The binder covered a broad surface of its target, a restriction endonuclease from Bacteroidota. This surface took in a helix and the loop leading into it, several strands with their connecting loops, and a helix near the C-terminus. The binder was a 68-residue miniprotein with four helices and a short tail.

Target sequence: MPLNQIKVYNQFLELPHLNEPQRAASLRAIFNRDIESNDTLAFRTKKIRPIKNADGQPALDVLFDHLTKAAIEIKDSDGKIIKKRSDWDDGRCLRLHWVKHHIEERKADGFVVFSYIDRIKGRGDVPRTYLYDQAEQYVVVLEPYTVTADYYLITAFHLTKDKGGTKQIAQKLAQKLDAVL

Starting binder sequence: GREEEMEEAEKVVDSLSEKDQQKLFKYLEDPEKLAEFLKEKGYPEYEDPKKRMSLMMGLVEMKYEEGF

Predicted complex (target, then binder):
Amino acid sequence: MPLNQIKVYNQFLELPHLNEPQRAASLRAIFNRDIESNDTLAFRTKKIRPIKNADGQPALDVLFDHLTKAAIEIKDSDGKIIKKRSDWDDGRCLRLHWVKHHIEERKADGFVVFSYIDRIKGRGDVPRTYLYDQAEQYVVVLEPYTVTADYYLITAFHLTKDKGGTKQIAQKLAQKLDAVL
Amino acid sequence: GREEEMEEAEKVVDSLSEKDQQKLFKYLEDPEKLAEFLKEKGYPEYEDPKKRMSLMMGLVEMKYEEGF
């Protein structure tokens, strides 16, 4: 088996020695194994889904980018700020196999599950469920789908102080809902 | 690429009321309802599946906003 396919929590994937196509192929293989082709991926008996529709599965490509790349802000042709995900984020890439580990709740200590109402542009107040590994400062973000009692996997990333994420997750935790949704 | 899809999606979203924006995101899993809704709002071009898919890629990126 390829070396990266035997990595476990909390080991990092071995990426620095790979050229660009090898890195992309290795990351795509992990994503396919754990998420895209994993029919059993579930959080507390509820299935994990990307958004799908009759025109295809655009959410899988967006999800891969969220799990391997960081957003940077750029201006569109009208001068508005939008997000671009073009560069690998080492923090996300090295930990890609941690997503499934945390969704399955395999971490024994230093792990908190909570829900919080996020205000999202265009969507209003949206419940999100956070799987927060406090020791590793790693978070998986799910969104409950009320129609079928499933979850969407939104993103996962390593929190750093210089991006403000450590402070933001602590604030959300302090204002968590009374129940996990 | 994805930036252009997100730019197009932002323009459509910004043209709608808050109530209609919420409906737009609810229809992401129902392309026929999405197309009918957008036609009513002055966007008949999204009856074309190619144009609709491009819009949907941008809308999905917006839906997957990390909340940070």

All structures and all effects on binding described here came from computation, and none was measured. In each round, a script mutated the running best, and the variant was compared with that design.

## Round 1

The mutations R2F and E18M together gave a predicted gain. Near the binder's N-terminus, Arg2 had formed a salt bridge with target Asp65. Phe2 instead lay against Asp61, Val62 and Asp65 of the target helix, and the binder's Gly1 and Glu3 gained hydrogen bonds to the backbone of target Arg85. In binder helix 2, Glu18 had only grazed target Arg119, and Met18 found no lasting partner.

An aromatic ring can cover nonpolar surface on a helix, which made Phe2 the likelier contributor, although this round did not separate the mutations. Both were carried forward.

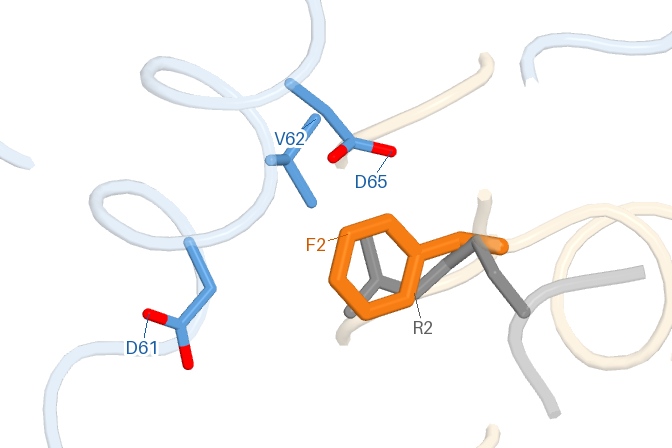
R2F is shown beside target Asp61, Val62 and Asp65, with the old side chain in gray, the new one in orange and the target's residues in blue. Throughout, dashed lines are the polar contacts of just the one model drawn; a bond that most other predictions lack is treated as absent in the text.

## Round 2

With G1S and F68V, the modelled interaction got weaker. The variant could not be placed on the target with confidence, so its contacts were unknown.

In the running best, Gly1 had made a backbone hydrogen bond with target Arg85. At the other end of the binder, Phe68 had nestled among target Tyr130, Phe157, Leu159, Gln168, Ile169 and Lys172. Valine was probably too small for this largely hydrophobic site, but G1S may also have contributed. Neither mutation was kept.

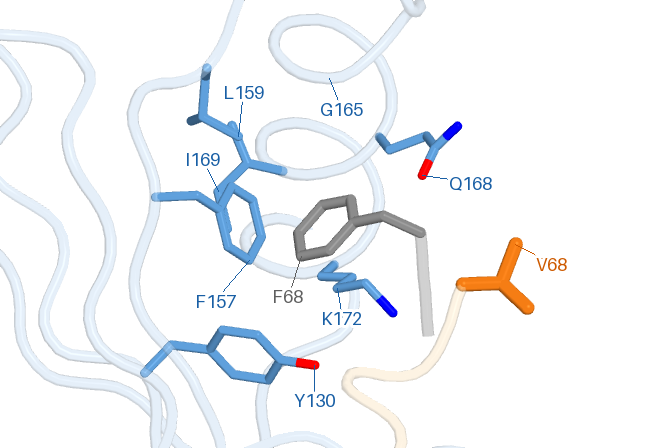
F68V is shown near target Tyr130, Phe157, Leu159 and Ile169, with the variant laid onto the earlier design's pose.

## Round 3

M18E, which restored the original residue in binder helix 2, produced a predicted gain. Neither Met18 nor Glu18 held a steady contact with the target in these models, so local contacts did not explain the result. Nearby, binder Gln22 came to rest against target Arg123.

This variant became the running best. It differed from the start only by R2F, showing that Phe2 was favorable on its own.

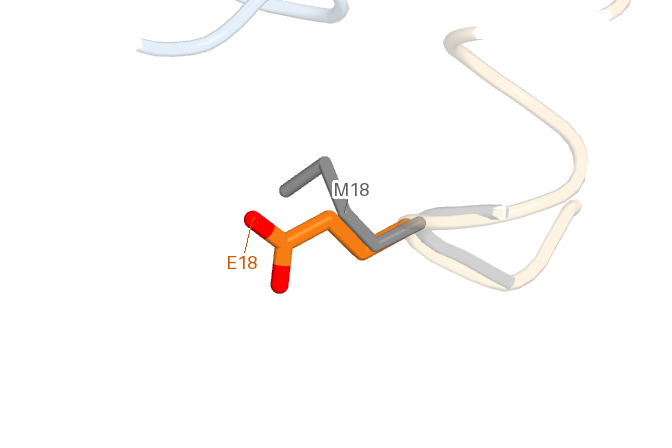
M18E is shown with no target residue close enough to be drawn.

## Round 4

Combining M57Q with F68H caused a large predicted loss. In binder helix 4, Met57 had lain against target Pro58 and Val62, whereas Gln57 hydrogen-bonded to target Asn53 and the backbone of Ala54. His68 retained only target Phe157 from the cluster that had surrounded Phe68.

Both mutations put polar side chains where nonpolar ones had met hydrophobic surface, and the new hydrogen bonds apparently did not compensate. The variant was discarded.

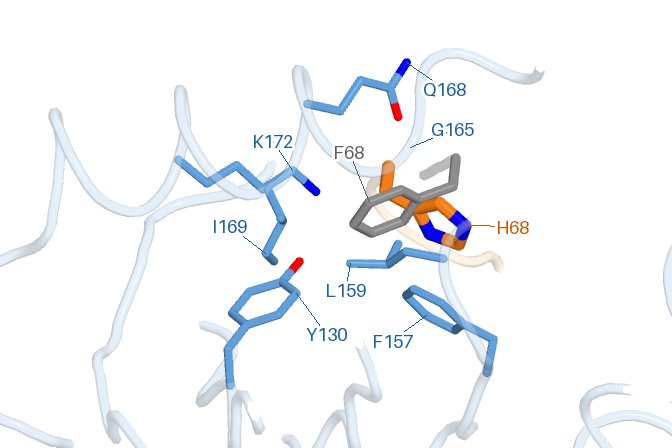
F68H is shown with target Tyr130, Phe157, Leu159, Ile169 and Lys172.

## Round 5

E65Y alone made the modelled interaction much weaker. In the binder's tail, Glu65 had formed a salt bridge with target Lys83, touched Ile120 and made a backbone hydrogen bond to Arg128. Tyr65 instead sat among target Ile51, Val62, His66 and Ile154, hydrogen-bonding to the backbone of the last.

The binder's pose shifted, and its Phe2 moved from target Asp61 and Val62 to Lys83, Lys84 and Arg85. The new aromatic packing thus seemed to come at the expense of both a charge pair and the wider fit. Glu65 was retained.

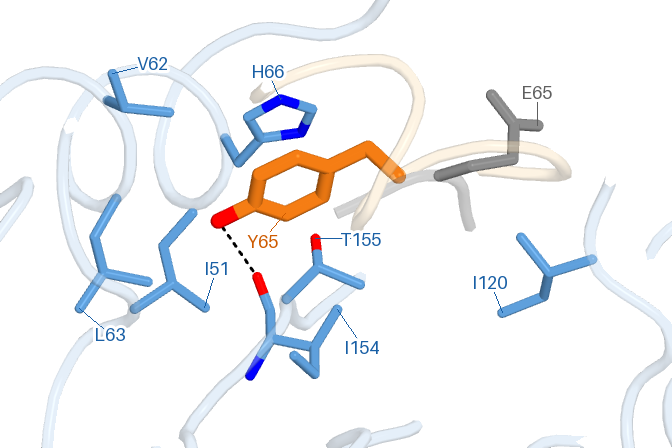
E65Y is shown among target Ile51, Val62, His66, Ile120 and Ile154.

## Round 6

A predicted loss followed F68H, this time made by itself. His68 touched target Phe157 and Gln168 but not Tyr130, Leu159, Ile169 or Lys172. Farther away, binder Leu28 and Pro31 lost contacts with the target loop carrying Asn53 and Asp55.

The smaller, more polar imidazole ring appeared to be a poor substitute for a phenyl ring here, and Phe68 stayed. The loss was milder than in round 4, suggesting that M57Q had added a cost there.

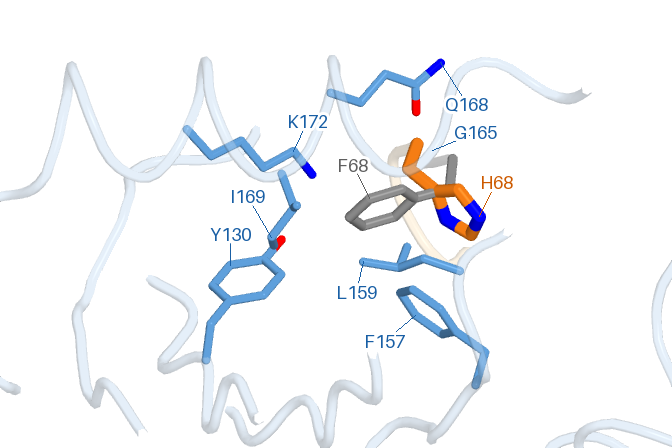
F68H is shown near target Phe157, Leu159, Gln168 and Ile169.

## Round 7

When E7D was paired with F68H, the modelled interaction got weaker. In binder helix 1, Glu7 had no steady partner in the running best, and Asp7 only brushed target Lys80. His68 made no lasting target contact, and binder Glu66 came away from target Phe157.

Since F68H was unfavorable alone, it could account for the result, leaving the effect of E7D unresolved. The running best was unchanged.

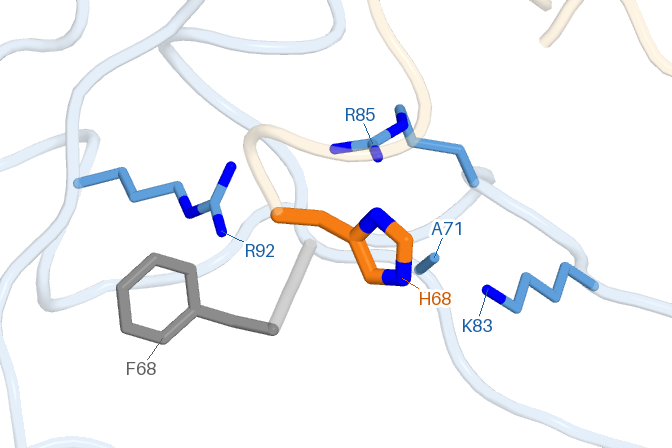
F68H is shown near target Ala71, Lys83, Arg85 and Arg92, with the old binder laid onto the new pose.

## Round 8

F2R and Q22E led to a large predicted loss. Binder Arg2 recovered its salt bridge with target Asp65 and contacted Asp61, but did not cover Val62 as Phe2 had. The hydrogen bonds from binder Gly1 and Glu3 to target Arg85 also disappeared. In binder helix 2, Gln22 had rested on target Arg123, while Glu22 barely reached that loop despite its complementary charge.

The result agreed with the earlier preference for Phe2, though the share due to Q22E was unknown. Both mutations were dropped.

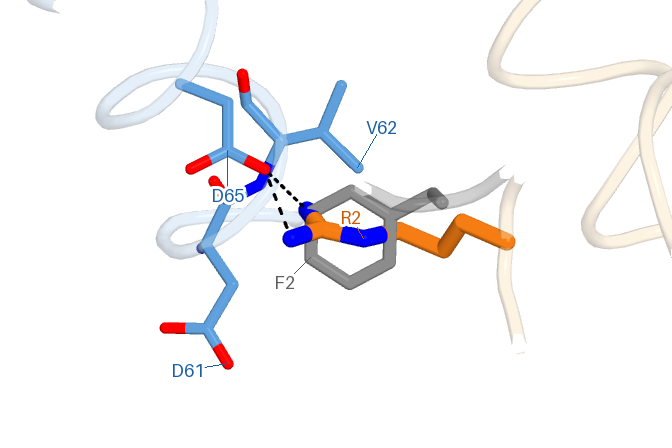
F2R is shown against target Asp61, Val62 and Asp65.

## Round 9

Q21S and E66S yielded a large predicted gain. In binder helix 2, Ser21 kept the contact that Gln21 had made with target Gly122 and added a hydrogen bond to its backbone. Neighboring Gln22 gained one to the backbone of target Arg123. In the tail, Glu66 had formed salt bridges with target Arg85 and Arg92, hydrogen-bonded to Thr155 and touched Phe157. Ser66 only skimmed target Arg128, Thr155 and Phe157.

The short Ser21 may have let helix 2 fit the target loop more closely. A small residue at binder position 66 may also have eased crowding or avoided the cost of burying a charge. The contributions were not separated, and both mutations entered the running best.

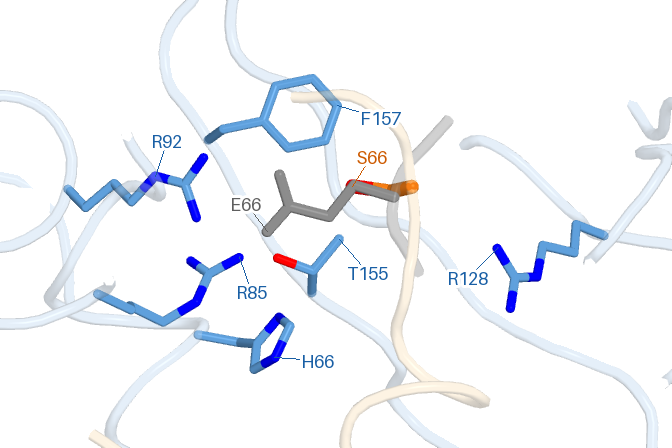
E66S is shown with target Arg85, Arg92, Arg128, Thr155 and Phe157.

## Round 10

The modelled interaction got much weaker with G1A and D14Q. Binder Ala1 preserved the backbone hydrogen bond to target Arg85. In binder helix 1, however, Asp14 had formed a salt bridge with target Lys121, which neutral Gln14 hardly touched. Binder Phe25 and Met62 also lost contacts with target Gly122 and Lys121, respectively.

The charge pair may have helped to hold this target loop against the binder, although a cost from G1A could not be excluded. Neither change was adopted.

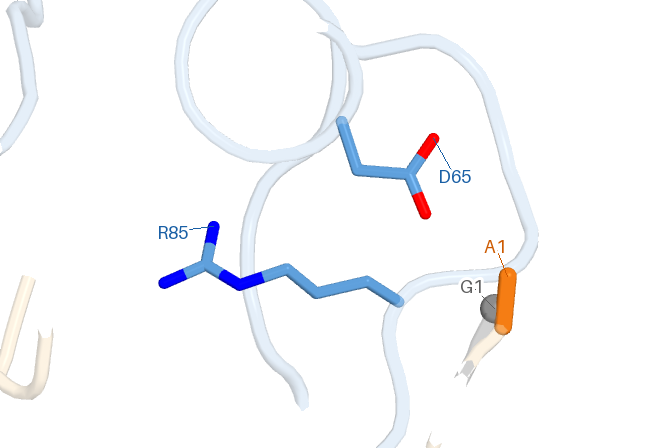
G1A is shown beside target Asp65 and Arg85.

## Round 11

P31S with R52M resulted in a predicted loss. Pro31, in binder helix 3, had leaned on target Asn53 and Asp55, while Ser31 made only a glancing contact with Ala54. Arg52, in binder helix 4, had formed a salt bridge with target Asp55, and Met52 had no steady partner.

Removing both the proline ring and the positive charge probably loosened the hold on this target loop. The variant was set aside.

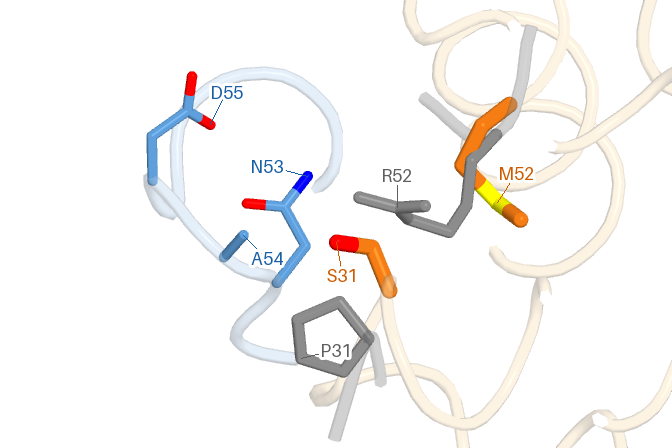
P31S and R52M are shown near target Asn53, Ala54 and Asp55.

## Round 12

Introducing E18L and S66Y brought a large predicted loss. In the current running best, binder Glu18 formed a salt bridge with target Arg119. Leu18 exchanged this for packing on target Gly122 and Arg123. Binder Tyr66 made fuller contact than Ser66, lying against target Tyr130, Thr155 and Phe157 and hydrogen-bonding to Tyr130.

The added packing evidently did not pay. As in round 3, the design with glutamate at position 18 fared better than one with a hydrophobic residue, but the bulk of Tyr66 could also have been responsible. Both mutations were rejected.

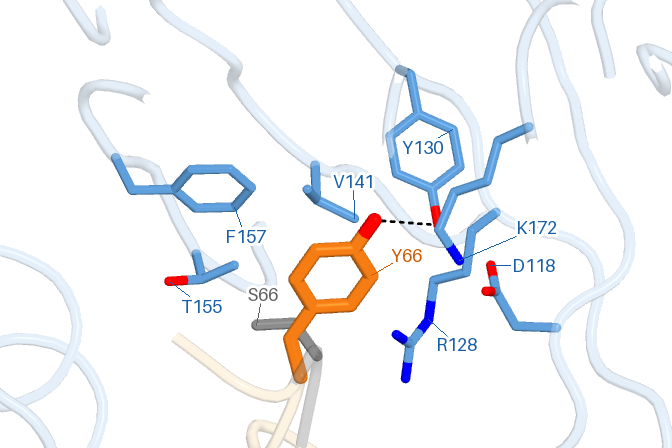
S66Y is shown among target Arg128, Tyr130, Thr155 and Phe157.

## Round 13

K63Q and S66N made the modelled interaction far weaker. Lys63, in binder helix 4, had lain along target Ile51 and Tyr152 and formed a salt bridge with Glu143, despite the like charge of nearby Arg123. Gln63 kept the Ile51 contact and a backbone hydrogen bond to target Arg128, but left Tyr152 and offered Glu143 only a neutral hydrogen bond. Binder Asn66 settled against target Thr155.

The lost charge pair was a plausible cause, as was the larger residue at position 66. Lys63 and Ser66 remained.

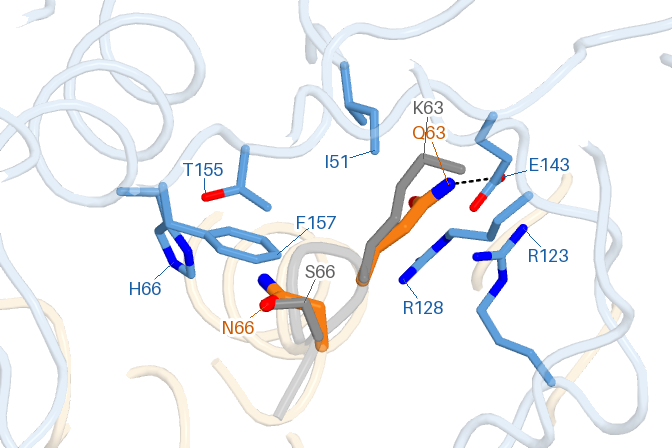
K63Q and S66N are shown with target Ile51, Arg123, Glu143, Thr155 and Phe157.

## Round 14

L28M and E29D, in the loop after binder helix 2, gave a predicted loss. Leu28 had rested on target Ile51 and made a backbone hydrogen bond to Asn53, whereas Met28 held no steady contact. Glu29 had formed a salt bridge with target Arg49 and a hydrogen bond with Tyr152. Asp29 hydrogen-bonded to target Tyr145 instead.

Both mutations were chemically conservative, so side-chain shape and reach probably mattered in this loop. Neither was carried forward.

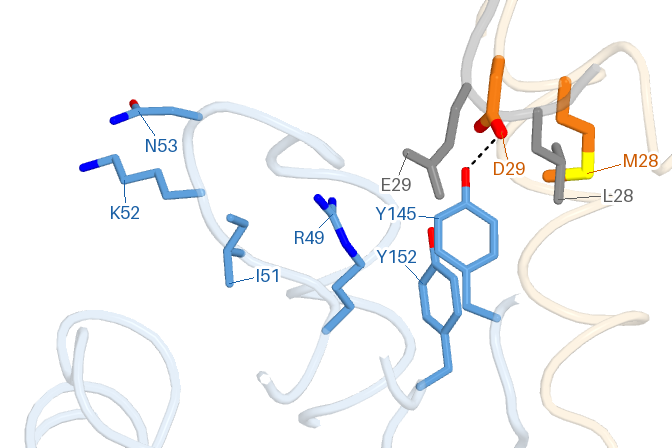
E29D and L28M are shown near target Arg49, Ile51, Asn53, Tyr145 and Tyr152.

## Round 15

A large predicted loss came with Q22R and R52E. The model gave no reliable placement for this variant, so only the old contacts could guide interpretation.

Binder Gln22 had packed against target Arg123 and hydrogen-bonded to its backbone, and binder Arg52 had paired with target Asp55. In that pose, each mutation would have brought like charges together, which may have disrupted the fit. The running best stood.

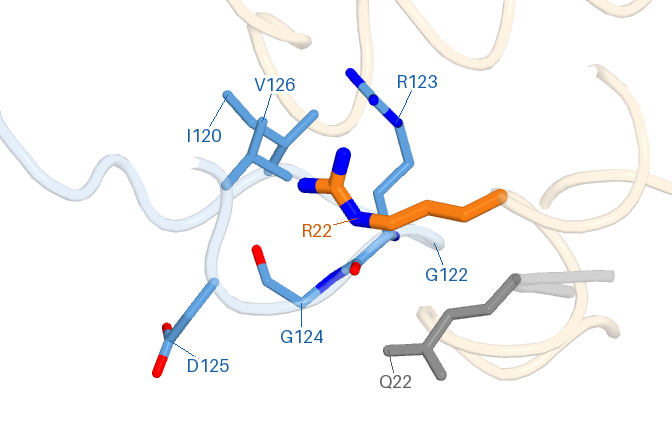
Q22R is shown near target Gly122, Arg123, Gly124 and Asp125, with the variant laid onto the earlier design's pose.

## Round 16

With P31A and R52H, the modelled interaction became much weaker. Binder Ala31 touched target Ala54 in place of the Asn53 and Asp55 contacts made by Pro31. Binder His52, shorter than arginine and mostly uncharged at neutral pH, lost the salt bridge with target Asp55 and only grazed Ala54. The binder's N-terminus also lost contacts with target Asp61 and Arg85.

This echoed round 11, though again the two positions changed together. Pro31 and Arg52 were kept.

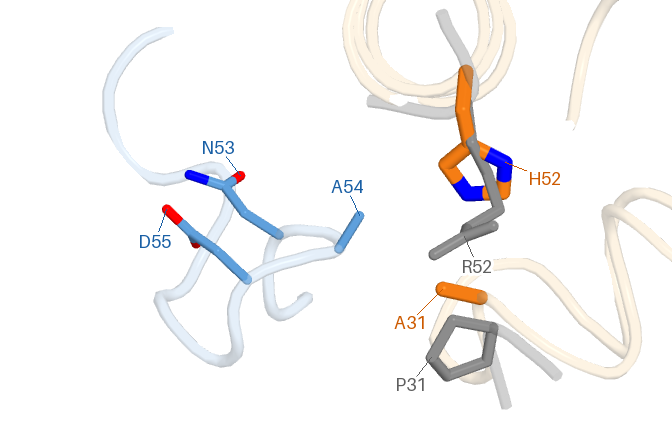
P31A and R52H are shown beside target Asn53, Ala54 and Asp55.

## Round 17

The pair E3Q and E65K produced a large predicted loss. In binder helix 1, Glu3 had touched target Lys84 and hydrogen-bonded to the backbone of Arg85, while Gln3 moved to Ile82. Binder Lys65 kept the backbone hydrogen bond to target Arg128, but placed a positive charge near Lys83, the former salt-bridge partner of Glu65.

Both mutations removed negative charge beside a basic stretch of the target. Together with round 5, this suggested a preference for an acid at binder position 65. The variant was not adopted.

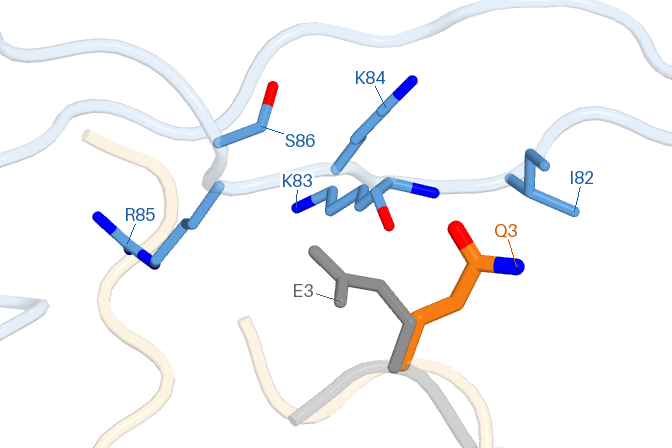
E3Q is shown near target Ile82, Lys83, Lys84 and Arg85.

## Round 18

G1D and E29K left the modelled interaction much weaker. Binder Asp1 lost the backbone hydrogen bond that Gly1 had made with target Arg85. Binder Lys29 gave up the bonds from Glu29 to target Arg49 and Tyr152, and scarcely reached Tyr145. Binder Leu28 also slipped off target Ile51.

Reversing the charge opposite target Arg49 was a likely cause, but its effect could not be separated from that of G1D. Both mutations were discarded.

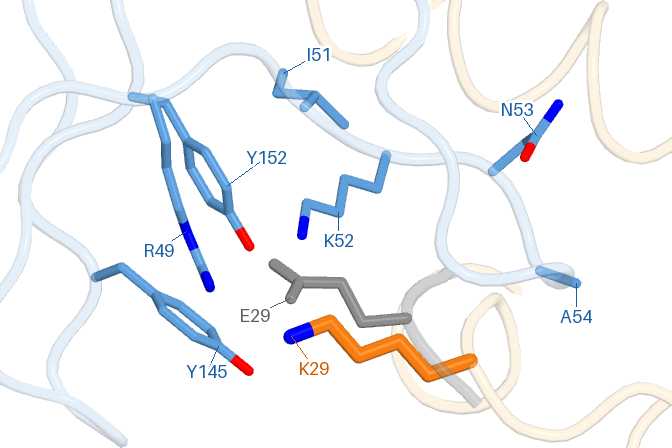
E29K is shown with target Arg49, Ile51, Tyr145 and Tyr152.

## The design and its interface

The best design overall came from round 9 and carried R2F, Q21S and E66S. Its interface was modelled with confidence, and it showed a large predicted gain over the start.

Final binder sequence: GFEEEMEEAEKVVDSLSEKDSQKLFKYLEDPEKLAEFLKEKGYPEYEDPKKRMSLMMGLVEMKYESGF

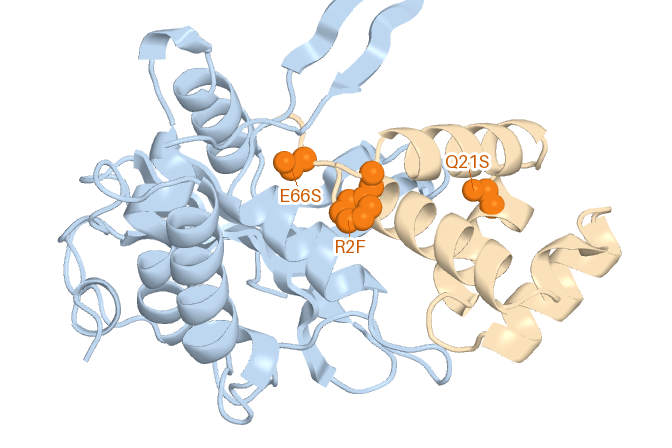
The whole final complex is shown with the target in pale blue, the binder in pale orange and the side chains that differ from the start as orange spheres.

The predictions favored a phenylalanine near each end of the binder. Phe2 covered the target helix around Val62, and Phe68 occupied the site formed by target Phe157, Leu159 and Ile169. These preferences and Glu65, opposite target Lys83, had the most direct support. Between the ends, binder Leu28, Met57, Val60 and Tyr64 supplied nonpolar packing across target Ile51, Pro58, Val62 and Ile154, although Val60 and Tyr64 were never varied.

Mostly on the evidence of paired mutations, the predictions also favored matched charges around this packing. Binder Asp14, Glu18 and Glu29 faced target Lys121, Arg119 and Arg49, while binder Arg52 and Lys63 faced target Asp55 and Glu143. Binder Pro31 suited the target loop at Asn53, and Gly1 and Glu3 engaged the backbone of target Arg85. Small serines at binder positions 21 and 66 were favored as a pair, with Ser21 and neutral Gln22 hydrogen-bonding to the backbone of target Gly122 and Arg123.

The models argued against smaller or more polar replacements for Phe68, larger residues at binder position 66, and neutralizing or reversing the retained charge pairs. Extra contacts alone were a poor guide, since tyrosine at binder position 65 or 66 added packing in variants predicted to bind much more weakly.